# Designing a minibinder for a Bacillota replication initiator A protein

The target is the replication initiator A N-terminal domain-containing protein from Bacillota.

Target sequence: MDERFSKLSVEAKLLYGLMLDRMGLSRTNGLIDSLNRVYIYFTLDEVMECFHCAREKANKLIAELDARGIGLIETKRQRMGKPNIIYVKDFSSCG

Starting binder sequence: QRKNKSPKEKKRFLKLAKEDVKDLKKYLKDEGESDEEIDELYEIAKALVKSPKKARVKAKKLLKKVKSPKARFLLKAFIRFLFSFYFQ

In silico complex, binder last:
């Protein structure tokens, strides 16, 4: 059992759950990179809206989940000003 | 067959799930949801360690009765987290 999950804020746990749900939509819409990895879009503005919080808090929640924290997500910048994409690690067996 | 959790791992999961439900209650108080519906999340966690199928049934029943769309959305996210946490 990974004790690192216990150190996430409740908002970060909720955000991770939201991203897992977003992956379902991405699979249906064919959002798959050249390495066959499913990705999602989830902007800081969306995080701010979901949690009624400022940008600083939204970035903190992302930092709890990415390599700065537990490492359950990877944010990748895209060239030419395109929106960032997010890869989500899925520990669920429900496929 | 999926790997089964040890009794020690199940106990640790339930302890952590109880703390998470407590934290979620504070967060959802402003959404107007009753403590009864939020407490059902811990019942789902207890069901999960016994039977994932029963836990899924309980989760679907809870989400159907929640009236606030925002609360339903957040509860669904929390349930996804619980399952992911348990099956990691």
């Amino acid at each position: 059992m990974d004790e690192r999950f216990s150190k996430l804020s409740v908002e970060a746990k909720l955000l991770y759950g939201l991203m897992l749900d977003r992956m379902g939509l991405s699979r249906t819409n064919g959002l798959i990179d050249s390495l066959n990895r499913v990705y999602i879009y989830f902007t800081l503005d969306e995080v701010m809206e979901c949690f009624h919080c400022a940008r600083e808090k939204a970035n903190k929640l992302i930092a709890e989940l990415d390599a700065r924290g537990i490492g359950l997500i990877e944010t990748k910048r895209q060239r030419m000003g395109k929106p960032n994409i997010i890869y989500v690690k899925d520990f669920s067996s429900c496929g | 067959q999926r790997k089964n959790k040890s009794p020690k791992e199940k106990k640790r999961f339930l302890k952590l799930a109880k703390e998470d439900v407590k934290d979620l209650k504070k967060y959802l108080k402003d959404e107007g949801e009753s403590d009864e519906e939020i407490d059902e999340l811990y019942e789902i966690a207890k069901a999960l360690v016994k039977s994932p199928k029963k836990a899924r049934v309980k989760a679907k029943k809870l989400l159907k009765k929640v009236k606030s769309p925002k609360a339903r959305f957040l509860l669904k996210a929390f349930i996804r987290f619980l399952f992911s946490f348990y099956f990691q």

All structures and binding effects here are computed predictions, and none has been measured.

## Design 1

Problem: With the starting binder as the reference, what follows from swapping Arg2 to His, Lys5 to Arg and Gln88 to Leu in the terminal loops, plus Glu9 to Leu in helix 1?

Solution: The design ranks worse, and the reference stays. Binder positions 2 and 5 have no lasting hold on the target either way. Leu9 gains contact with target Met1, but where Gln88 rested against target Phe91, Leu88 only grazes Phe91 and Met1. That looser fit may contribute, though no swap is isolated.

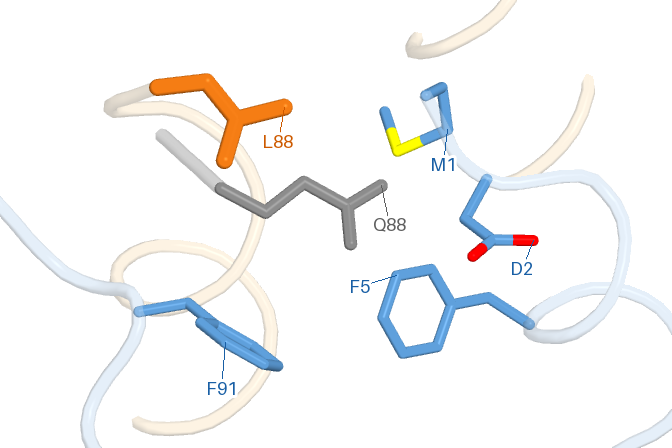
Gln88 to Leu near target Met1 and Phe91, with the old side chain gray, the new one orange and target residues blue. The close-ups each come from a single predicted structure, whose polar contacts are dashed; the description keeps to bonds found in a majority of the models.

## Design 2

Problem: How does the binder fare with Arg80 to His, in helix 4?

Solution: Predicted affinity falls, so Arg80 stays. Arginine lies against target Leu20 and forms a salt bridge with target Asp21. Histidine touches target Gly17 and hydrogen-bonds to Asp21, but loses both the bridge and Leu20. Shorter and mostly uncharged, it seems a poor substitute for arginine's reach and positive tip.

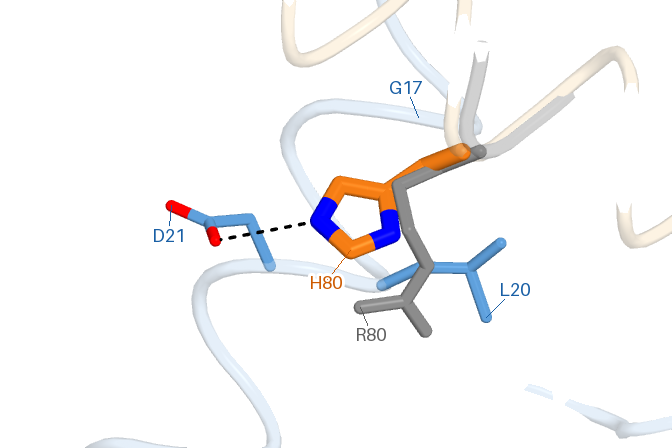
Arg80 to His beside target Gly17, Leu20 and Asp21.

## Design 3

Problem: What does Tyr27 to Leu do in the binder's helix 1?

Solution: It is predicted to strengthen binding, and this design becomes the reference. Tyrosine touches target Glu11 and Leu14, while leucine keeps only Glu11. Elsewhere, binder Asp20 reaches target Val10, and binder Lys70 hydrogen-bonds to the backbone of target Cys50. Removing the bulky ring may let the helices settle more favorably.

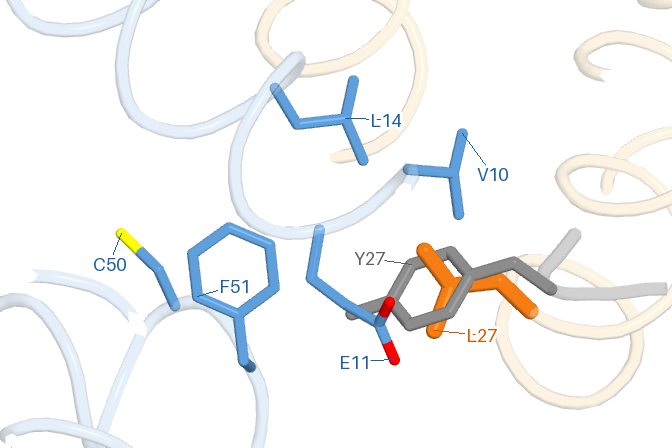
Tyr27 to Leu near target Val10, Glu11 and Leu14.

## Design 4

Problem: What happens when Leu27 to Val, in helix 1, joins Leu74 to Phe and Phe81 to Ile, in helix 4?

Solution: The design ranks far worse and is dropped. Val27 still touches target Glu11, and Phe74 meets target Leu14 more firmly than leucine does. Ile81 retains target Phe5, Lys13 and Tyr16 and adds Gly17, but loses Phe91. Binder Leu16 and Asp20 also leave target Phe5, and Asp20 leaves Val10. Removing a ring from this aromatic patch is a plausible cause, as is putting β-branched residues into helices, but the swaps cannot be separated.

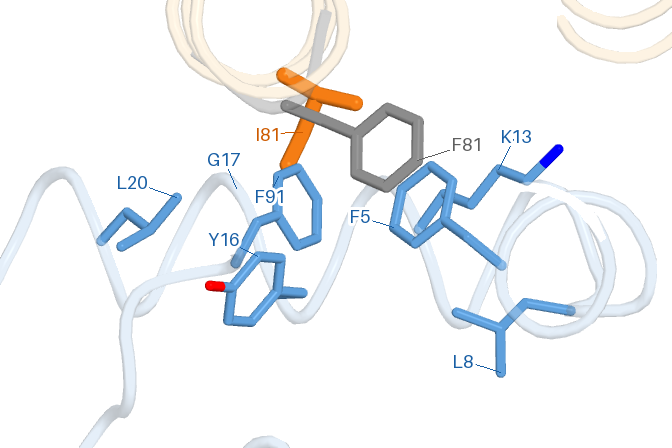
Phe81 to Ile among target Phe5, Lys13, Tyr16, Gly17 and Phe91.

## Design 5

Problem: What is the effect of Lys5 to His in the first loop, Leu16 to Met in helix 1 and Lys70 to Arg in helix 4?

Solution: The modelled interaction gets stronger, and all three swaps enter the reference. His5 settles against target Met1, which lysine only brushes. Met16 trades leucine's contact with target Phe5 for Ser6 and Lys13. Arg70 preserves the hydrogen bonds to target His52 and the Cys50 backbone and also lies against His52, as suits its flat guanidinium group.

Binder Phe73, Phe78 and Arg80 gain target Cys50, Val10 and Gly17 respectively, while binder Asp20 and Phe81 lose target Phe5. The credit belongs to the set.

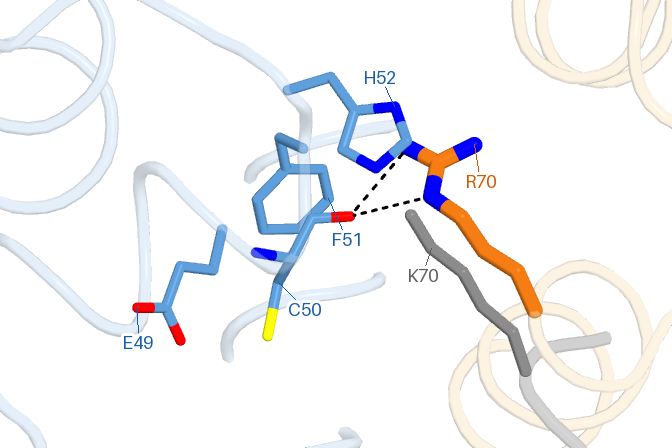
Lys70 to Arg beside target Cys50 and His52.

## Design 6

Problem: Does Phe13 to Ile, in the binder's helix 1, change the ranking?

Solution: The ranking holds about level, and Phe13 is kept. The ring touches target Met1, whereas isoleucine makes no lasting contact. Binder Phe78 also loses target Val10, and binder Phe85 gains target Asp2. The contact between Phe13 and the target's N-terminus appears dispensable.

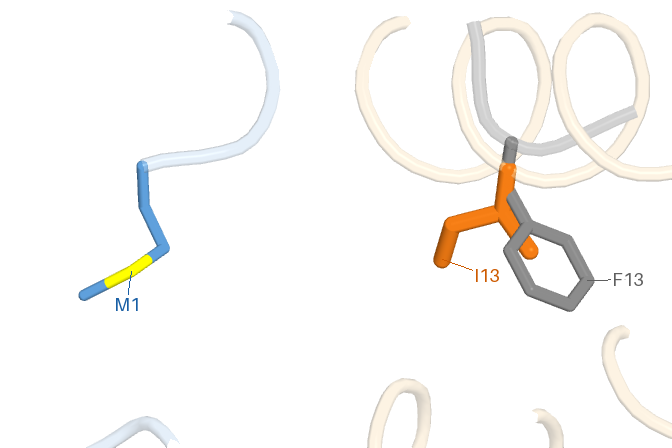
Phe13 to Ile near target Met1.

## Design 7

Problem: What comes of Gln88 to Asn at the binder's C-terminus?

Solution: Predicted affinity is essentially unchanged, so the reference stands. Glutamine rests on target Phe91. The shorter asparagine instead touches target Asp90, and its backbone hydrogen-bonds to that of target Ser92. The chain end seems to have comparable ways of meeting the target.

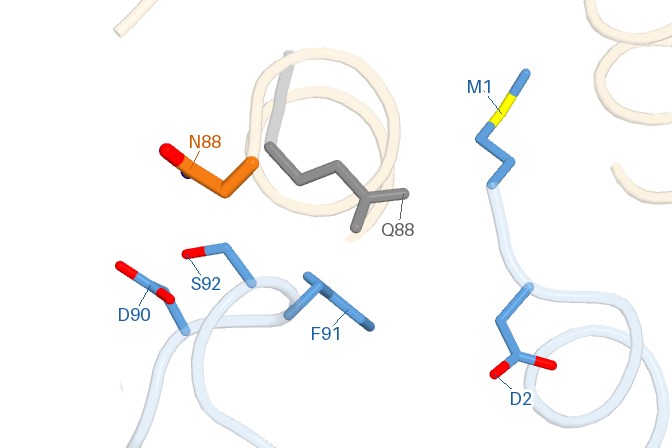
Gln88 to Asn near target Asp90, Phe91 and Ser92.

## Design 8

Problem: How does the binder respond to Leu74 to Glu, in helix 4?

Solution: The swap is predicted to weaken binding and is discarded. Leucine lightly touches target Leu14, Cys50 and Phe51. Glutamate grazes only Leu14 and Cys50, and binder Met16 loses target Lys13. These small changes explain little alone. The likelier cost is placing a charge, which needs water or a partner, in nonpolar surroundings.

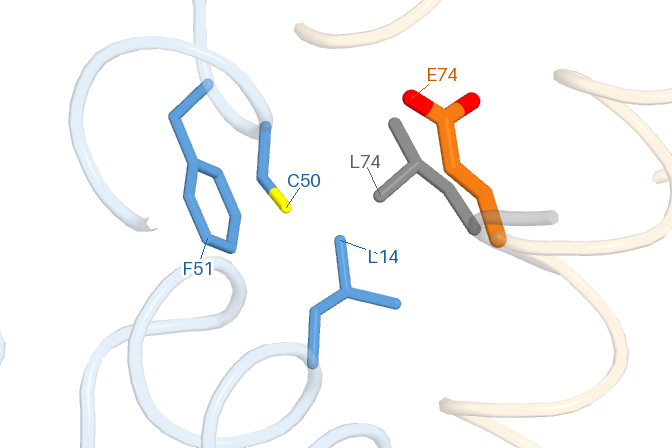
Leu74 to Glu facing target Leu14, Cys50 and Phe51.

## Design 9

Problem: Helix 4 receives Phe73 to Lys, Ser84 to Ala, Phe85 to Tyr and Phe87 to Leu. What results?

Solution: Predicted affinity rises, making this the new reference. Tyr85 keeps the old ring's contacts with target Met1, Phe5 and Phe91, adds Ser6, and hydrogen-bonds to the backbone of Asp2, presumably through its hydroxyl. Ala84, which favors helices, fits against target Phe91, where serine only skims Tyr16, Leu20 and Phe91.

Lys73 retains target Leu18 but gives up Cys50, and binder position 87 remains off the interface. Binder Gln88 gains a hydrogen bond to the backbone of target Phe91. A closer fit at this end of the helix may explain the gain, but no single swap can claim it.

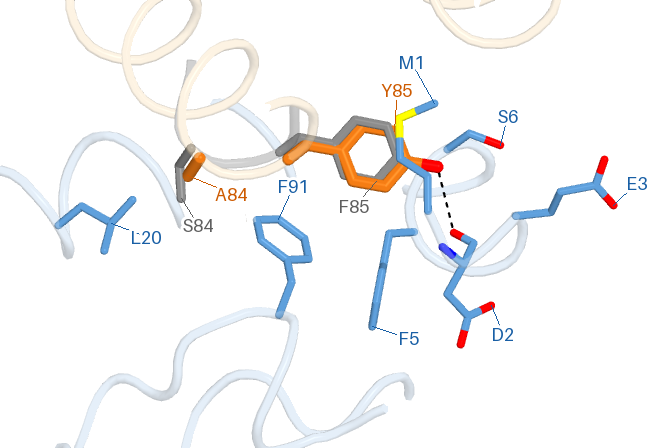
Phe85 to Tyr and Ser84 to Ala near target Met1, Asp2, Phe5, Ser6 and Phe91.

## Design 10

Problem: What follows from Asp20 to Glu in helix 1, with Tyr85 to Phe and Tyr86 to Pro in helix 4?

Solution: Predicted affinity is far lower, and the reference is retained. Glu20 keeps the salt bridge to target Lys13 but loses Val10. Phe85 gives up target Ser6 and the Asp2 hydrogen bond. Pro86 touches target Phe91, where tyrosine touches Met1. Binder His5 and Phe13 also lose Met1, and binder Phe78 loses Val10. Proline lacks the backbone NH that a helix uses, so distortion of helix 4 is a reasonable, unconfirmed explanation.

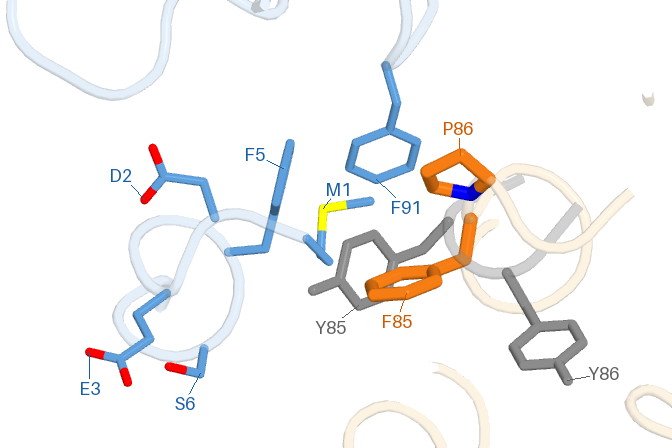
Tyr85 to Phe and Tyr86 to Pro near target Met1, Asp2, Ser6 and Phe91.

## Design 11

Problem: What about Gln1 to Ser at the N-terminus and Glu36 to Lys in helix 2, with Arg70 to Tyr and Tyr85 to Phe in helix 4?

Solution: The design ranks about the same and is not adopted. Binder positions 1 and 36 stay clear of the target. Tyr70 keeps the hydrogen bond to the target Cys50 backbone and lies against Cys50 and His52, but loses the hydrogen bond to His52. Phe85 again gives up target Ser6 and Asp2, and binder Gln88 loses its hydrogen bond to target Phe91.

Unless another swap compensates, Tyr85's hydroxyl matters little. That shifts suspicion in design 10 toward Pro86 or Glu20.

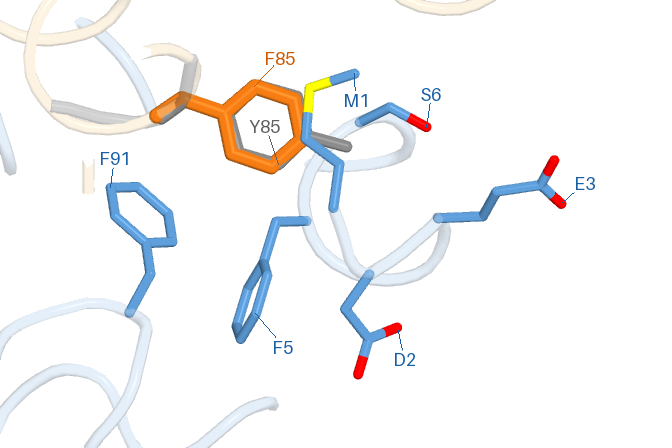
Tyr85 to Phe near target Met1, Asp2, Phe5, Ser6 and Phe91.

## Design 12

Problem: How does Asp20 to Glu in helix 1 fare alongside Lys73 to Leu and Phe81 to Asn in helix 4?

Solution: The modelled interaction gets weaker, so none is kept. Glu20 again holds target Lys13 and loses Val10, while Leu73 preserves contact with target Leu18. Asn81 replaces the ring's packing against target Lys13, Tyr16 and Phe91 with hydrogen bonds to the backbones of Lys13 and Gly17.

Binder Leu74 and Lys76 gain target Phe51 and Asp21 respectively, but binder His5 leaves target Met1 and binder Arg12 leaves target Glu3. As in design 4, losing the ring at 81 is suspect, though Glu20 may share the blame.

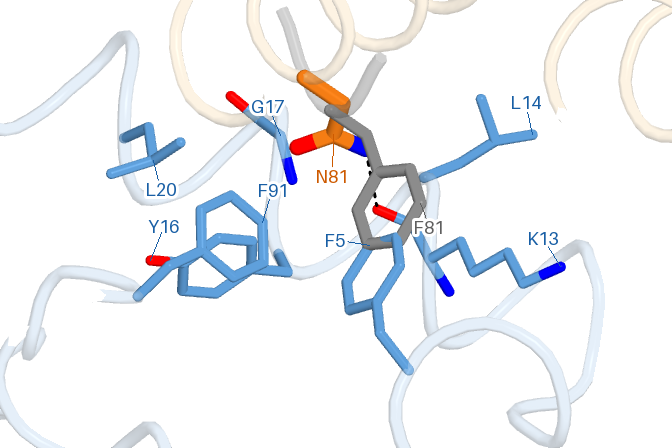
Phe81 to Asn among target Lys13, Tyr16, Gly17 and Phe91.

## Design 13

Problem: What does Arg12 to Lys do in the binder's helix 1?

Solution: Predicted affinity hardly moves, and Arg12 remains. Arginine forms a salt bridge with target Glu3, which lysine only brushes, and binder Phe78 loses target Val10. The bridge seems to contribute little, perhaps because water competes for charges near the target's N-terminus.

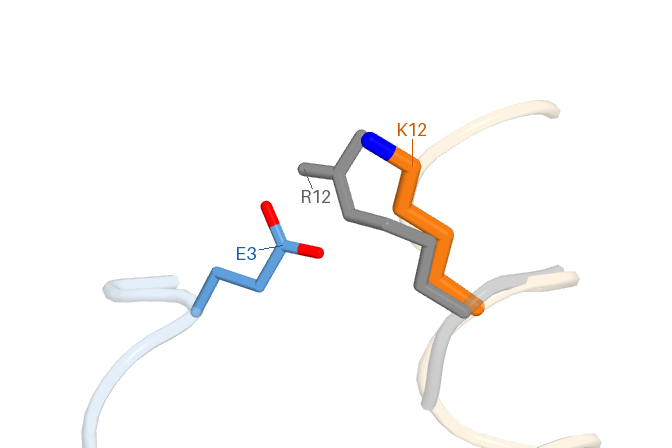
Arg12 to Lys beside target Glu3.

## Design 14

Problem: How does the binder's terminal swap Gln88 to Asp compare with the reference?

Solution: The two rank about equally, and the reference stays. Aspartate keeps glutamine's contacts with target Asp90 and Phe91, including the hydrogen bond to the Phe91 backbone, and adds one to the Ser92 backbone. It also brings negative charge close to Asp90, while binder Arg12 loosens against target Glu3. Gains and costs may cancel.

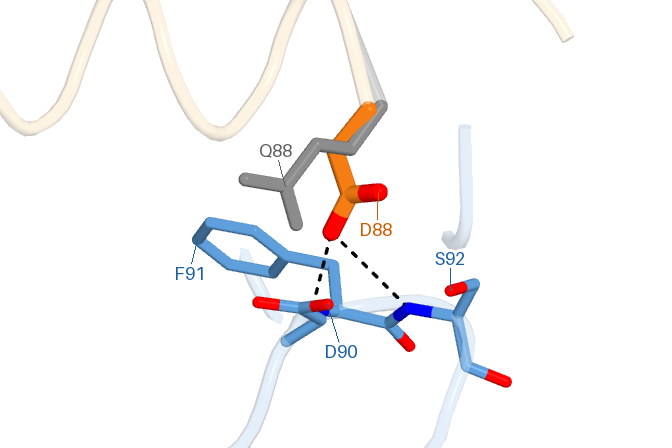
Gln88 to Asp beside target Asp90, Phe91 and Ser92.

## Design 15

Problem: What results from Asp23 to Asn in helix 1, Tyr86 to Phe in helix 4 and terminal Gln88 to Ser?

Solution: The modelled interaction is about as strong, leaving the reference in place. Asn23 still touches target Val10, and Phe86 still touches target Met1, so neither contact seems to need the old charge or hydroxyl. Ser88 keeps touching target Phe91 but loses Asp90 and the hydrogen bond, again suggesting a tolerant terminus.

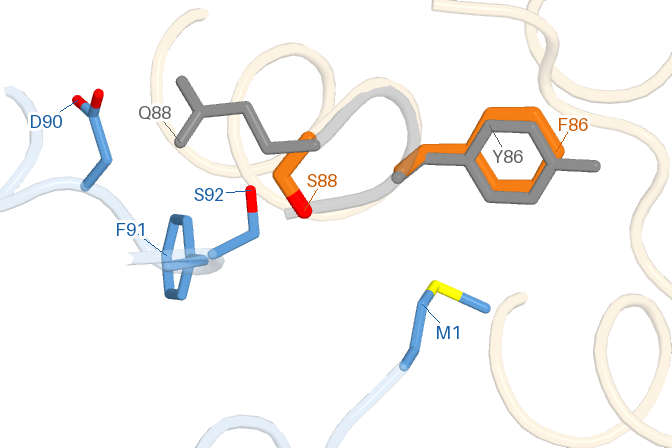
Gln88 to Ser and Tyr86 to Phe near target Met1, Asp90 and Phe91.

## Design 16

Problem: What happens with Tyr86 to Trp, in the binder's helix 4?

Solution: Predicted affinity stays level, and Tyr86 is retained. Either ring rests against target Met1. Binder Glu9 gains Met1 as binder Phe13 loses it, and binder Gln88 loses its hydrogen bond to target Phe91. The larger ring apparently fits without adding anything.

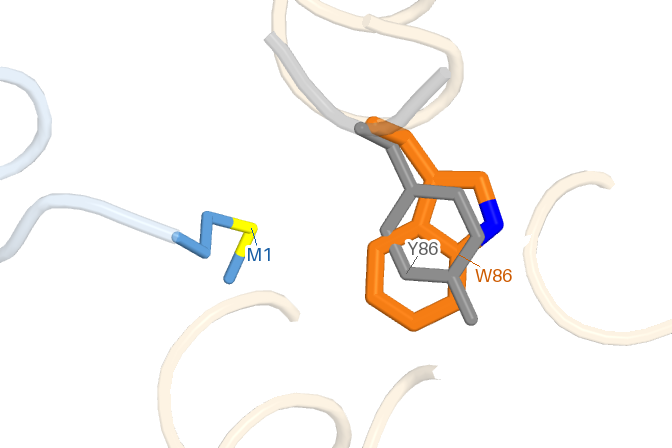
Tyr86 to Trp beside target Met1.

## The best design

Design 9 is the best overall. It carries the swaps from designs 3, 5 and 9, ranks far better than the start, and has a confidently predicted interface.

Final binder sequence: QRKNHSPKEKKRFLKMAKEDVKDLKKLLKDEGESDEEIDELYEIAKALVKSPKKARVKAKKLLKKVKSPRARKLLKAFIRFLFAYYLQ

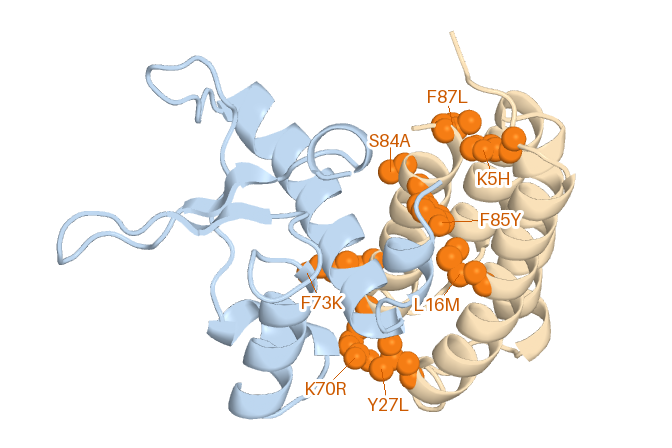
The final complex, with the target pale blue, the binder pale orange and side chains that differ from the start as orange spheres.

## What this target wants

The predictions favor a nonpolar center formed by binder helices 1 and 4. Leu24, Leu74, Ala77 and Phe78 cover target Val10, Leu14, Gly17 and Leu18, although of these binder residues only Leu74 is varied here. Beside them, leucine is preferred to tyrosine at binder position 27.

Toward the end of helix 4, the favored arrangement is Phe81 against target Lys13, Tyr16 and Phe91, a small Ala84 against Phe91, and an aromatic ring at 85 against Met1, Phe5 and Phe91. This evidence comes from combined swaps.

Among polar contacts, the clearest predicted preference is binder Arg80 paired with target Asp21. Binder Asp20 pairs with target Lys13, and arginine, or apparently tyrosine, at binder position 70 suits target Cys50 and His52. Binder positions 12, 13 and 23 look tolerant, 86 accepts different aromatic rings, and 88 accepts several polar residues.

The predictions argue against histidine at binder position 80 and a negative charge at 74. Less certainly, because other swaps accompany them, they also disfavor losing the ring at 81, glutamate at 20 and proline at 86.